The target is an acyl carrier protein from Alphaproteobacteria, a small protein of the kind that holds growing acyl chains during fatty acid synthesis. The site lies on its helices and an adjoining loop, where hydrophobic and acidic side chains sit side by side. The binder is a nanobody of 124 residues.

Target sequence: MNMDTVSERMSRVMAAKMQVAPDRITSSARLDELGATSIDMVETIMALEDEFKVEIPDAAAEKFHTVGDVEAFLSSRERMKRESSETAPGPNLAR

Starting nanobody: QVQLVESGGGLVQAGGSLTLSCVASGRTDSIRAMGWFRQAPGKEREFVAAIIKLNNVTNYADSVKGRFTISRDDAKNTVYLQMNSLKPEETAVYYCAASTSRKNVGIISSYAYWGQGTQVTVSS

Folding the sequences together gives this model.
Amino acid sequence: MNMDTVSERMSRVMAAKMQVAPDRITSSARLDELGATSIDMVETIMALEDEFKVEIPDAAAEKFHTVGDVEAFLSSRERMKRESSETAPGPNLAR
Amino acid sequence: QVQLVESGGGLVQAGGSLTLSCVASGRTDSIRAMGWFRQAPGKEREFVAAIIKLNNVTNYADSVKGRFTISRDDAKNTVYLQMNSLKPEETAVYYCAASTSRKNVGIISSYAYWGQGTQVTVSS
């Protein structure tokens, strides 16, 4: 349904929650320089969970240092959703 | 399973201070937030304070802001509630709670695990 890329969806959420211009949200941008406060960061994590319908463990969130780190995590989770639905040819085992 | 045990309740004069502790045990790695709720006789259980483990983000009920402080010691799996300038209407059973979610930390239904409670009595 949503035709936007992972990067576009992520950037929109980050821009809104961190109150920064979208053009500052580049892959190498540091999260602590974009979103100043600890509260902004937790709210951004929660909003990303809602947007992507995923769970972001504390251990993963603690390793996010750049926008690229967040994008890599979200892209991996979106890839896993697609792969879990893939069809594979296999034997027809009547049961 | 997570078990929560509160301590530190007791009798204190109005204007006094008290520190509550809550020790979590069991499979605590899934806990994302911990909070304190209270229930006065004849009243519904109400939110007091919560702390989100990620970055120790705190939330307080308006009635306690500036007087109560929630904090945690990760090494001890313990959350604390420092209560200052206590008022007689804050007499209640205080409950520790734990959630596997960061969301809606002021809402009772967000919490999967609860302690037995500790009585706080504030005398005038």
């Amino acid at each position: 349904m949503n035709m936007d890329t992972v990067s576009e969806r992520m950037s929109r959420v980050m821009a809104a929650k961190m109150q920064v211009a979208p053009d500052r949200i580049t892959s190498s941008a540091r999260l602590d320089e974009l979103g100043a406060t600890s509260i902004d960061m937790v709210e951004t994590i929660m909003a990303l969970e809602d947007e992507f319908k995923v769970e972001i463990p504390d251990a993963a969130a603690e390793k996010f240092h750049t926008v690229g780190d967040v994008e890599a995590f979200l892209s991996s989770r979106e890839r896993m959703k697609r792969e879990s639905s893939e069809t594979a040819p296999g034997p027809n085992l009547a049961r | 399973q997570v078990q929560l045990v509160e301590s530190g309740g007791g009798l204190v004069q109005a204007g006094g201070s008290l520190t509550l502790s809550c020790v979590a045990s069991g499979r605590t790695d899934s806990i994302r937030a911990m909070g304190w709720f209270r229930q006065a006789p004849g009243k519904e259980r109400e939110f007091v304070a919560a702390i989100i483990k990620l970055n120790n983000v705190t939330n307080y009920a308006d009635s306690v802001k500036g007087r109560f402080t929630i904090s945690r010691d990760d090494a001890k799996n313990t959350v604390y509630l420092q209560m200052n300038s206590l008022k007689p209407e804050e007499t209640a059973v205080y409950y520790c709670a734990a959630s596997t979610s960061r969301k809606n930390v002021g809402i009772i239904s967000s919490y999967a695990y609860w302690g037995q409670g500790t009585q706080v009595t504030v005398s005038s």

All structures and outcomes here are computed, so each change in binding is a prediction rather than a measurement. Residues are numbered sequentially along each chain, not by an antibody scheme. Each round alters the parent sequence, the best nanobody so far, which is replaced only when a variant improves on it.

## Round 1

The nanobody receives phenylalanine in place of Ile31 in CDR1, and arginine in place of Leu54 and histidine in place of Val57 in CDR2. Ile31 only grazes the target's Asp58, whereas Leu54 rests on the target's Val42 and Ala61, and Val57 on its Ser38, Ile39 and Val42.

The predicted effect is strongly negative, and the variant cannot be placed reliably on the target. Polar side chains probably suit this hydrophobic patch poorly, though no one substitution can be blamed.

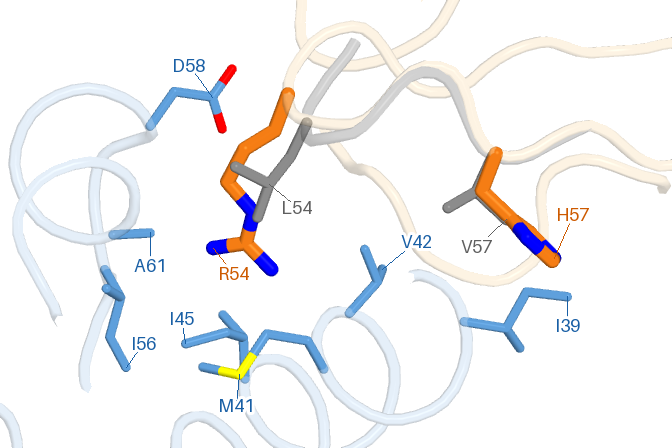
Arg54 and His57 overlaid on the parent's pose near the target's Ile39, Val42 and Ala61, with old side chains gray, new ones orange and target residues blue. Dashes in these pictures mark polar contacts in a single prediction; the text goes by what most predictions agree on, which may be fewer bonds.

## Round 2

Glutamate goes in place of Arg102 in CDR3. The arginine forms salt bridges with the target's Glu49 and Asp58, hydrogen-bonds to the backbone of its Ile56 and lies against its Met46.

Here the predicted effect is strongly negative, with no dependable binding pose. Reversing the charge puts a carboxylate between acidic residues, likely turning attraction into repulsion.

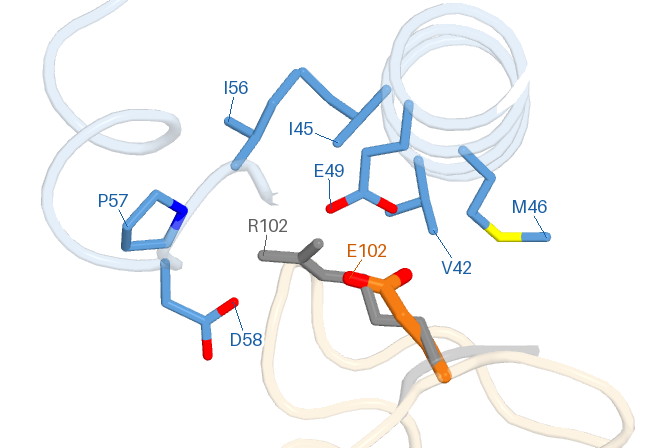
Glu102 overlaid on the parent's pose near the target's Glu49, Ile56 and Asp58.

## Round 3

This variant has lysine in place of Arg32 and leucine in place of Arg102. Arg32, in CDR1, pairs with the target's Glu49 and Glu55, while Arg102 bridges its Glu49 and Asp58.

The pair has a large negative predicted effect and leaves the pose uncertain. Lysine keeps its charge but leucine can form no salt bridge, making position 102 the likelier cause.

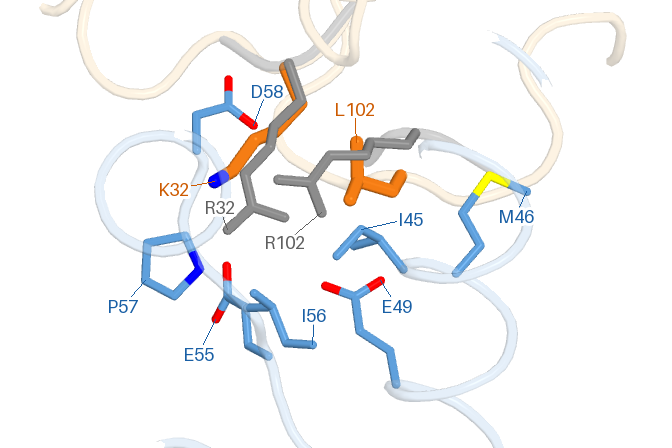
Lys32 and Leu102 overlaid on the parent's pose near the target's Glu49, Glu55 and Asp58.

## Round 4

Lysine in place of Arg32 now comes with glycine in place of Asn55 and tyrosine in place of Arg102. Both arginines engage the target's acidic residues, and Asn55, in CDR2, brushes the target's Ser38, Met41 and Val42.

The predicted effect is sharply negative, and no clear pose emerges. Tyrosine can donate a hydrogen bond but lacks positive charge, which may explain part of the loss.

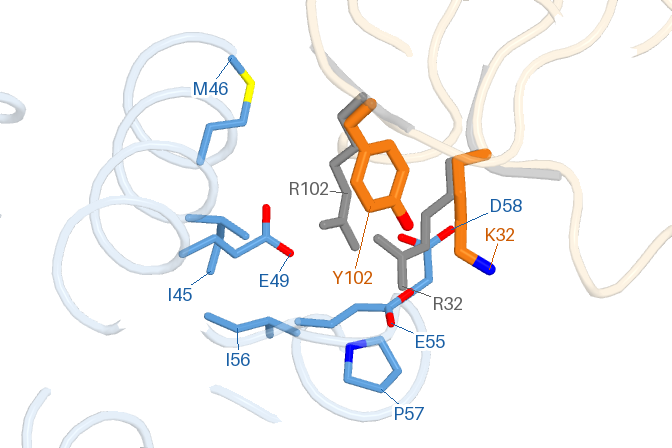
Lys32 and Tyr102 overlaid on the parent's pose near the target's Glu49, Glu55 and Asp58.

## Round 5

The substitution is tyrosine in place of Ile52, a CDR2 residue resting against the target's Val42.

Its predicted effect is negative, and the variant's placement is uncertain. The aromatic ring may be too bulky for the space beside Val42.

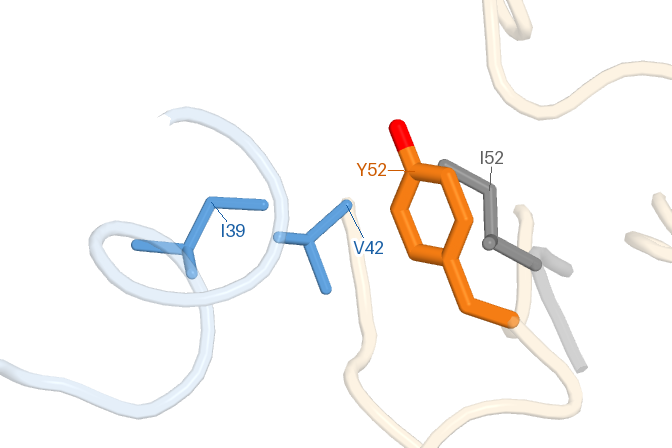
Tyrosine in place of Ile52, with the target's Ile39 and Val42.

## Round 6

The nanobody takes isoleucine in place of Arg32, phenylalanine in place of Leu54 and lysine in place of Arg102. The arginines supply salt bridges, and Leu54 covers the target's Val42 and Ala61.

Together these have a strongly negative predicted effect, with no trustworthy pose. Lost charge, added bulk and a shorter cation could each contribute.

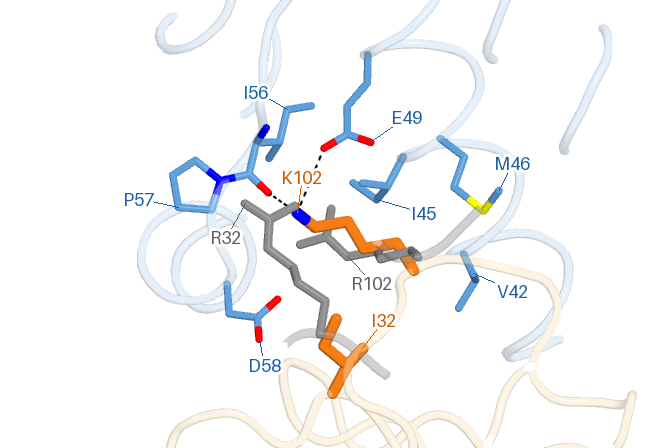
Ile32 and Lys102, with the target's Met46, Glu49 and Asp58.

## Round 7

Methionine goes in place of Val57, which sits against the target's Ser38, Ile39 and Val42.

The predicted effect is negative and large, and the pose is no longer well defined. Since methionine is also hydrophobic, shape is the likely issue: a long, flexible chain replaces a compact, branched one.

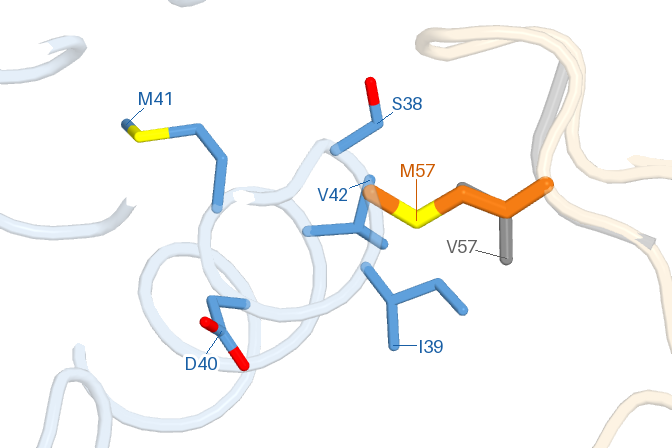
Met57 overlaid on the parent's pose near the target's Ser38, Ile39 and Val42.

## Round 8

This round puts glycine in place of Asn55, arginine in place of Lys103 and aspartate in place of Asn104. Asn55 has only glancing contacts. In CDR3, Lys103 lies on the target's Met46 and pairs with its Asp50, while Asn104 makes no lasting contact.

The predicted effect is positive, and all three substitutions enter the parent sequence. Arg103 keeps the lysine's contacts and adds a hydrogen bond to the backbone of Met46. Gly55 just grazes the target's Ser38, and Asp104 stays clear. The new hydrogen bond is a plausible cause, but the substitutions are not tested separately.

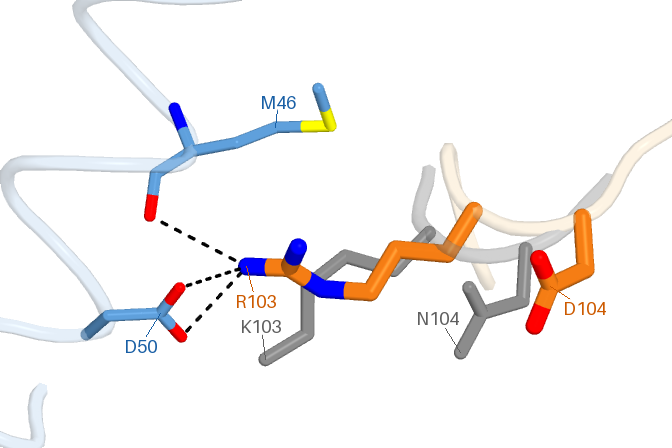
Arg103 and Asp104, with the target's Met46 and Asp50.

## Round 9

The substitutions are threonine in place of Arg32, proline in place of Ile52 and phenylalanine in place of Leu54. In the new parent, Arg32 pairs with the target's Glu55, Ile52 touches its Val42, and Leu54 contacts its Val42, Ile45 and Ala61.

A strongly negative effect is predicted, without a settled pose. Threonine cannot keep the salt bridge, proline may distort CDR2 and phenylalanine may crowd the surface.

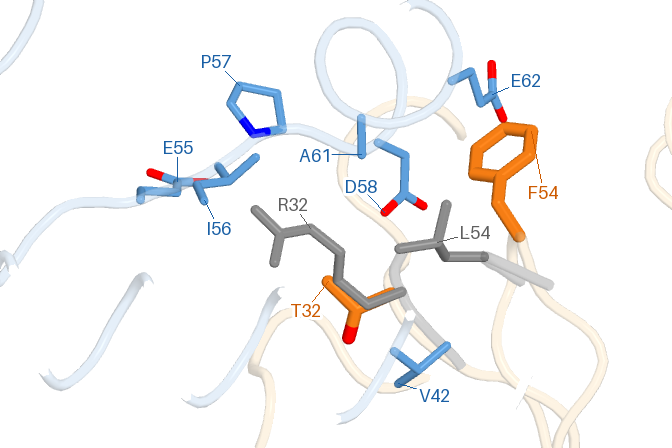
Thr32 and Phe54 overlaid on the parent's pose near the target's Val42, Glu55 and Ala61.

## Round 10

Serine goes in place of Asn56 in CDR2, and leucine in place of Ile108 in CDR3. Neither original residue is in steady contact with the target.

The predicted effect is neutral, so the parent sequence stays. The new side chains make no steady contact either, which probably explains why these mild substitutions matter little.

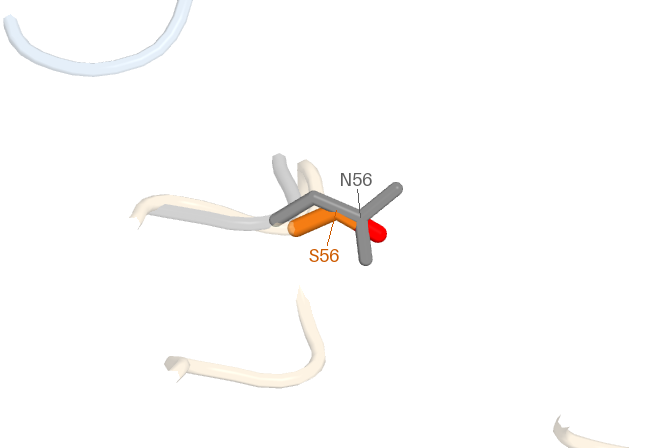
Serine in place of Asn56, with no target residue near enough to draw.

## Round 11

The variant carries glycine in place of Leu54 and methionine in place of Val57. The original pair covers the target's Ser38, Ile39, Val42, Ile45 and Ala61.

The predicted effect is heavily negative, and the pose is unresolved. Glycine removes a hydrophobic side chain, but methionine alone had a large effect in round 7, so glycine's share is unknown.

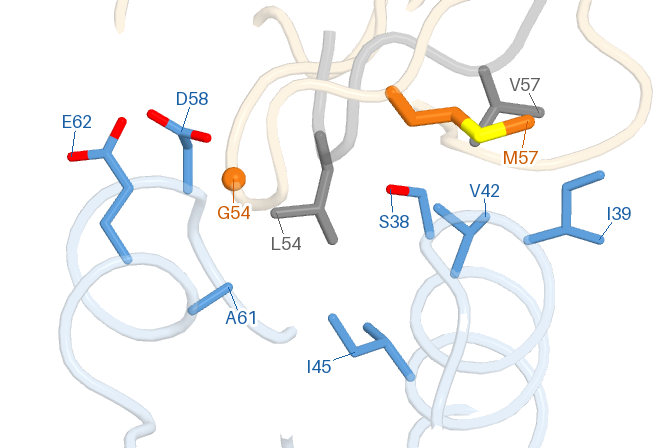
Gly54 and Met57, with the target's Ile39, Val42, Ile45 and Ala61.

## Round 12

Phenylalanine is tried in place of Val57, the neighbor of the target's Ser38, Ile39 and Val42.

The predicted effect is negative. Phe57 keeps the contact with Ile39 but loses Ser38 and Val42, suggesting that the ring cannot settle where valine does.

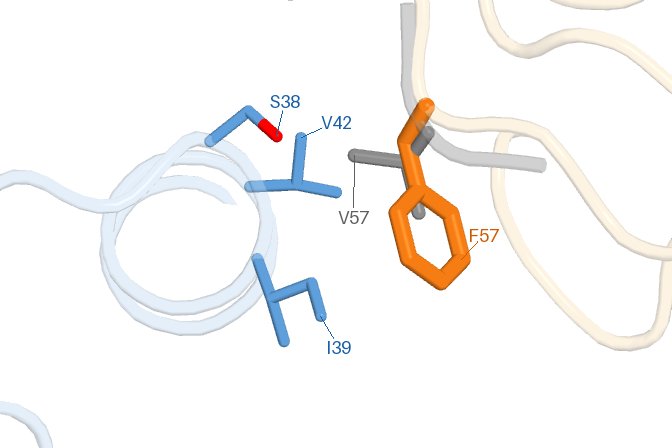
Phenylalanine in place of Val57, with the target's Ser38, Ile39 and Val42.

## Round 13

Methionine in place of Ile52 accompanies glutamine in place of Arg102. Both original residues touch the target's Val42, and Arg102 also holds its Met46, Glu49, Ile56 and Asp58.

For this pair the predicted effect is strongly negative, with no reliable placement. Glutamine is polar but uncharged, so lost salt bridges are a likely cause, although methionine may contribute.

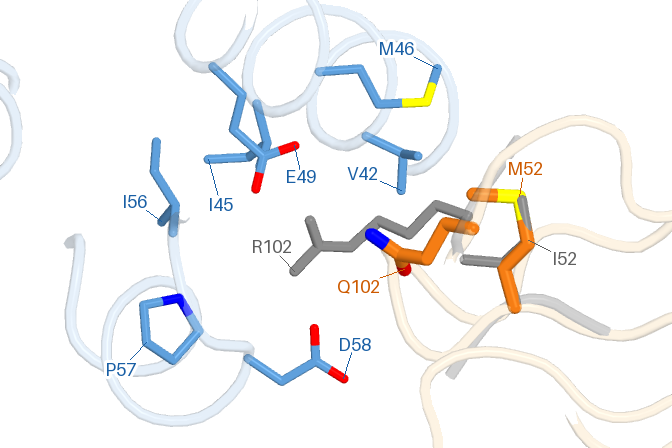
Met52 and Gln102 overlaid on the parent's pose near the target's Val42, Glu49 and Asp58.

## Round 14

CDR2 receives leucine in place of Lys53 and isoleucine in place of Val57. Lys53 only skims the target's Asp58, and Val57 meets its Ser38, Ile39 and Val42.

The predicted effect is positive, and both substitutions are carried forward. Leu53 likewise skims Asp58 and Ile57 keeps the valine's partners, while the nanobody's Ile52 loses its contact with Val42. The contacts do not explain the gain. Isoleucine, branched like valine, may fill the space a little better, but either substitution could be responsible.

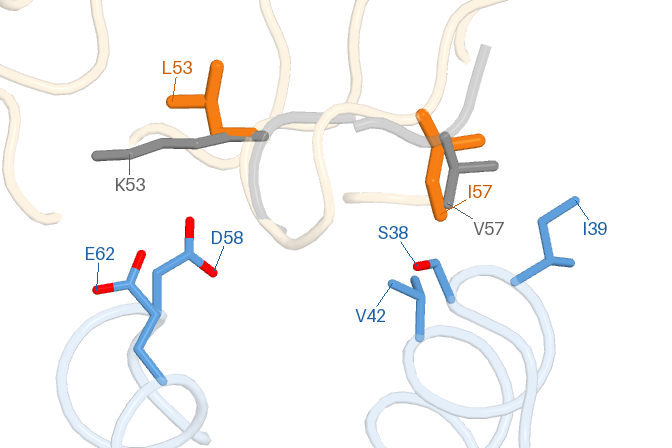
Leu53 and Ile57, with the target's Ser38, Ile39, Val42 and Asp58.

## Round 15

Phenylalanine goes in place of Gly55, which makes only slight contact with the target's Ser38.

A positive effect is predicted, and Phe55 joins the parent sequence. The ring lies against the target's Ser38 and Met41, and the nanobody's Leu54 gains contact with the target's Asp58. Covering the previously unengaged methionine probably extends the hydrophobic interface.

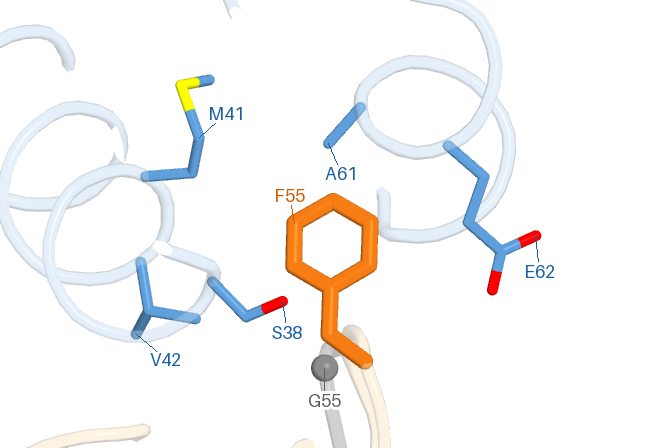
Phenylalanine in place of Gly55, with the target's Ser38, Met41 and Val42.

## Round 16

Lysine goes in place of Arg102, this time alone. The arginine contacts the target's Met46, Glu49, Asp58 and Ile56 backbone.

The predicted effect is negative. Lys102 retains Met46 and the salt bridge to Asp58, but loses Glu49 and the backbone hydrogen bond. Charge alone seems insufficient, as arginine's broad guanidinium group can reach several partners at once.

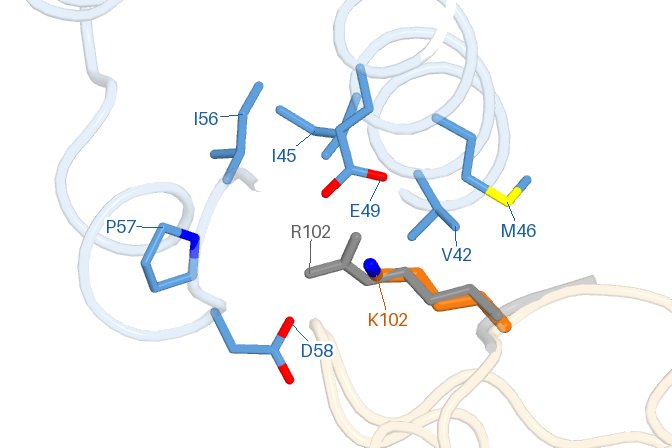
Lysine in place of Arg102, with the target's Met46, Glu49, Ile56 and Asp58.

## Round 17

Asparagine, the starting residue, goes in place of Phe55, which rests on the target's Ser38 and Met41.

This substitution has a negative predicted effect. Asn55 touches the target's Ser38 and Val42 and hydrogen-bonds to the Ser38 backbone, and the nanobody's Leu54 picks up the target's Ile45. The Met41 contact disappears, however, and the gains apparently do not offset it.

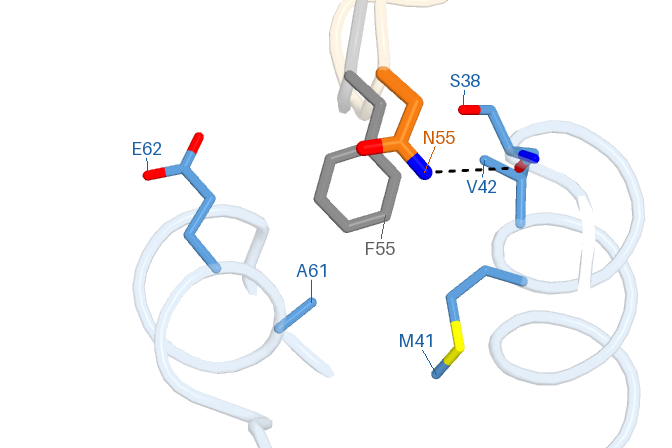
Asparagine in place of Phe55, with the target's Ser38, Met41 and Val42.

## Round 18

The nanobody takes lysine in place of Arg32 and arginine in place of Leu53. Arg32 pairs with the target's Glu55, and Leu53 brushes its Asp58.

The predicted effect is negative. Lys32 keeps the salt bridge and Arg53 still only brushes Asp58, so the contacts offer no explanation.

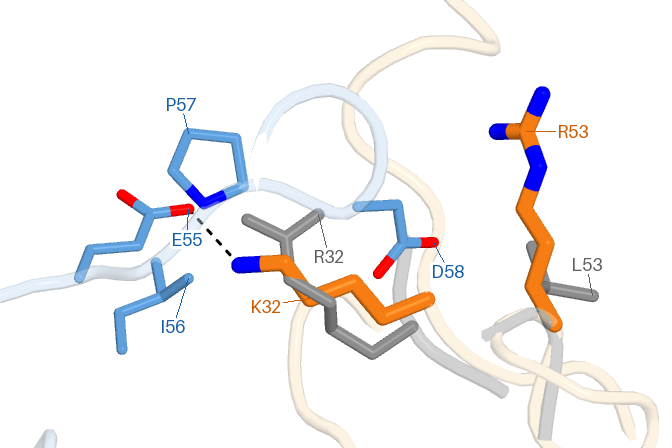
Lys32 and Arg53, with the target's Glu55 and Asp58.

## The resulting design

The best design is the variant from round 15: QVQLVESGGGLVQAGGSLTLSCVASGRTDSIRAMGWFRQAPGKEREFVAAIILLFNITNYADSVKGRFTISRDDAKNTVYLQMNSLKPEETAVYYCAASTSRRDVGIISSYAYWGQGTQVTVSS

It differs from the start by Leu53, Phe55, Ile57, Arg103 and Asp104. Its predicted binding is much better, and its interface is modelled with confidence.

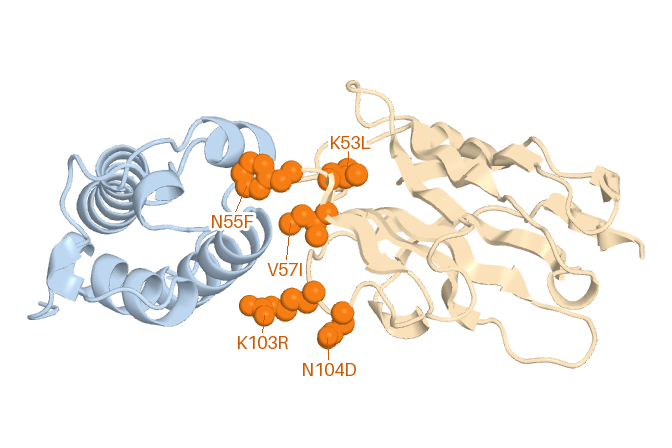
The whole final complex, with the target pale blue, the nanobody pale orange and side chains that differ from the start as orange spheres.

## What this target wants

On the acidic side of the site, the predictions favor arginines. The nanobody's Arg102 has the clearest support: it links the target's Glu49, Asp58 and Ile56 backbone, and even lysine falls short. Arg103 pairs with the target's Asp50, and both arginines lie on its Met46. Arg32 pairs with the target's Glu55, though neither position 32 nor 103 is tested alone.

On the hydrophobic side, the predictions favor nonpolar CDR2 residues of the right shape: leucine at 54 against the target's Val42 and Ala61, phenylalanine at 55 against its Met41, and compact, branched isoleucine or valine at 57 against its Ser38 and Ile39. They disfavor replacing Arg102, especially with an acid, and placing tyrosine at 52 or methionine or phenylalanine at 57. Every variant that replaces Leu54 also fares poorly, though always alongside other substitutions.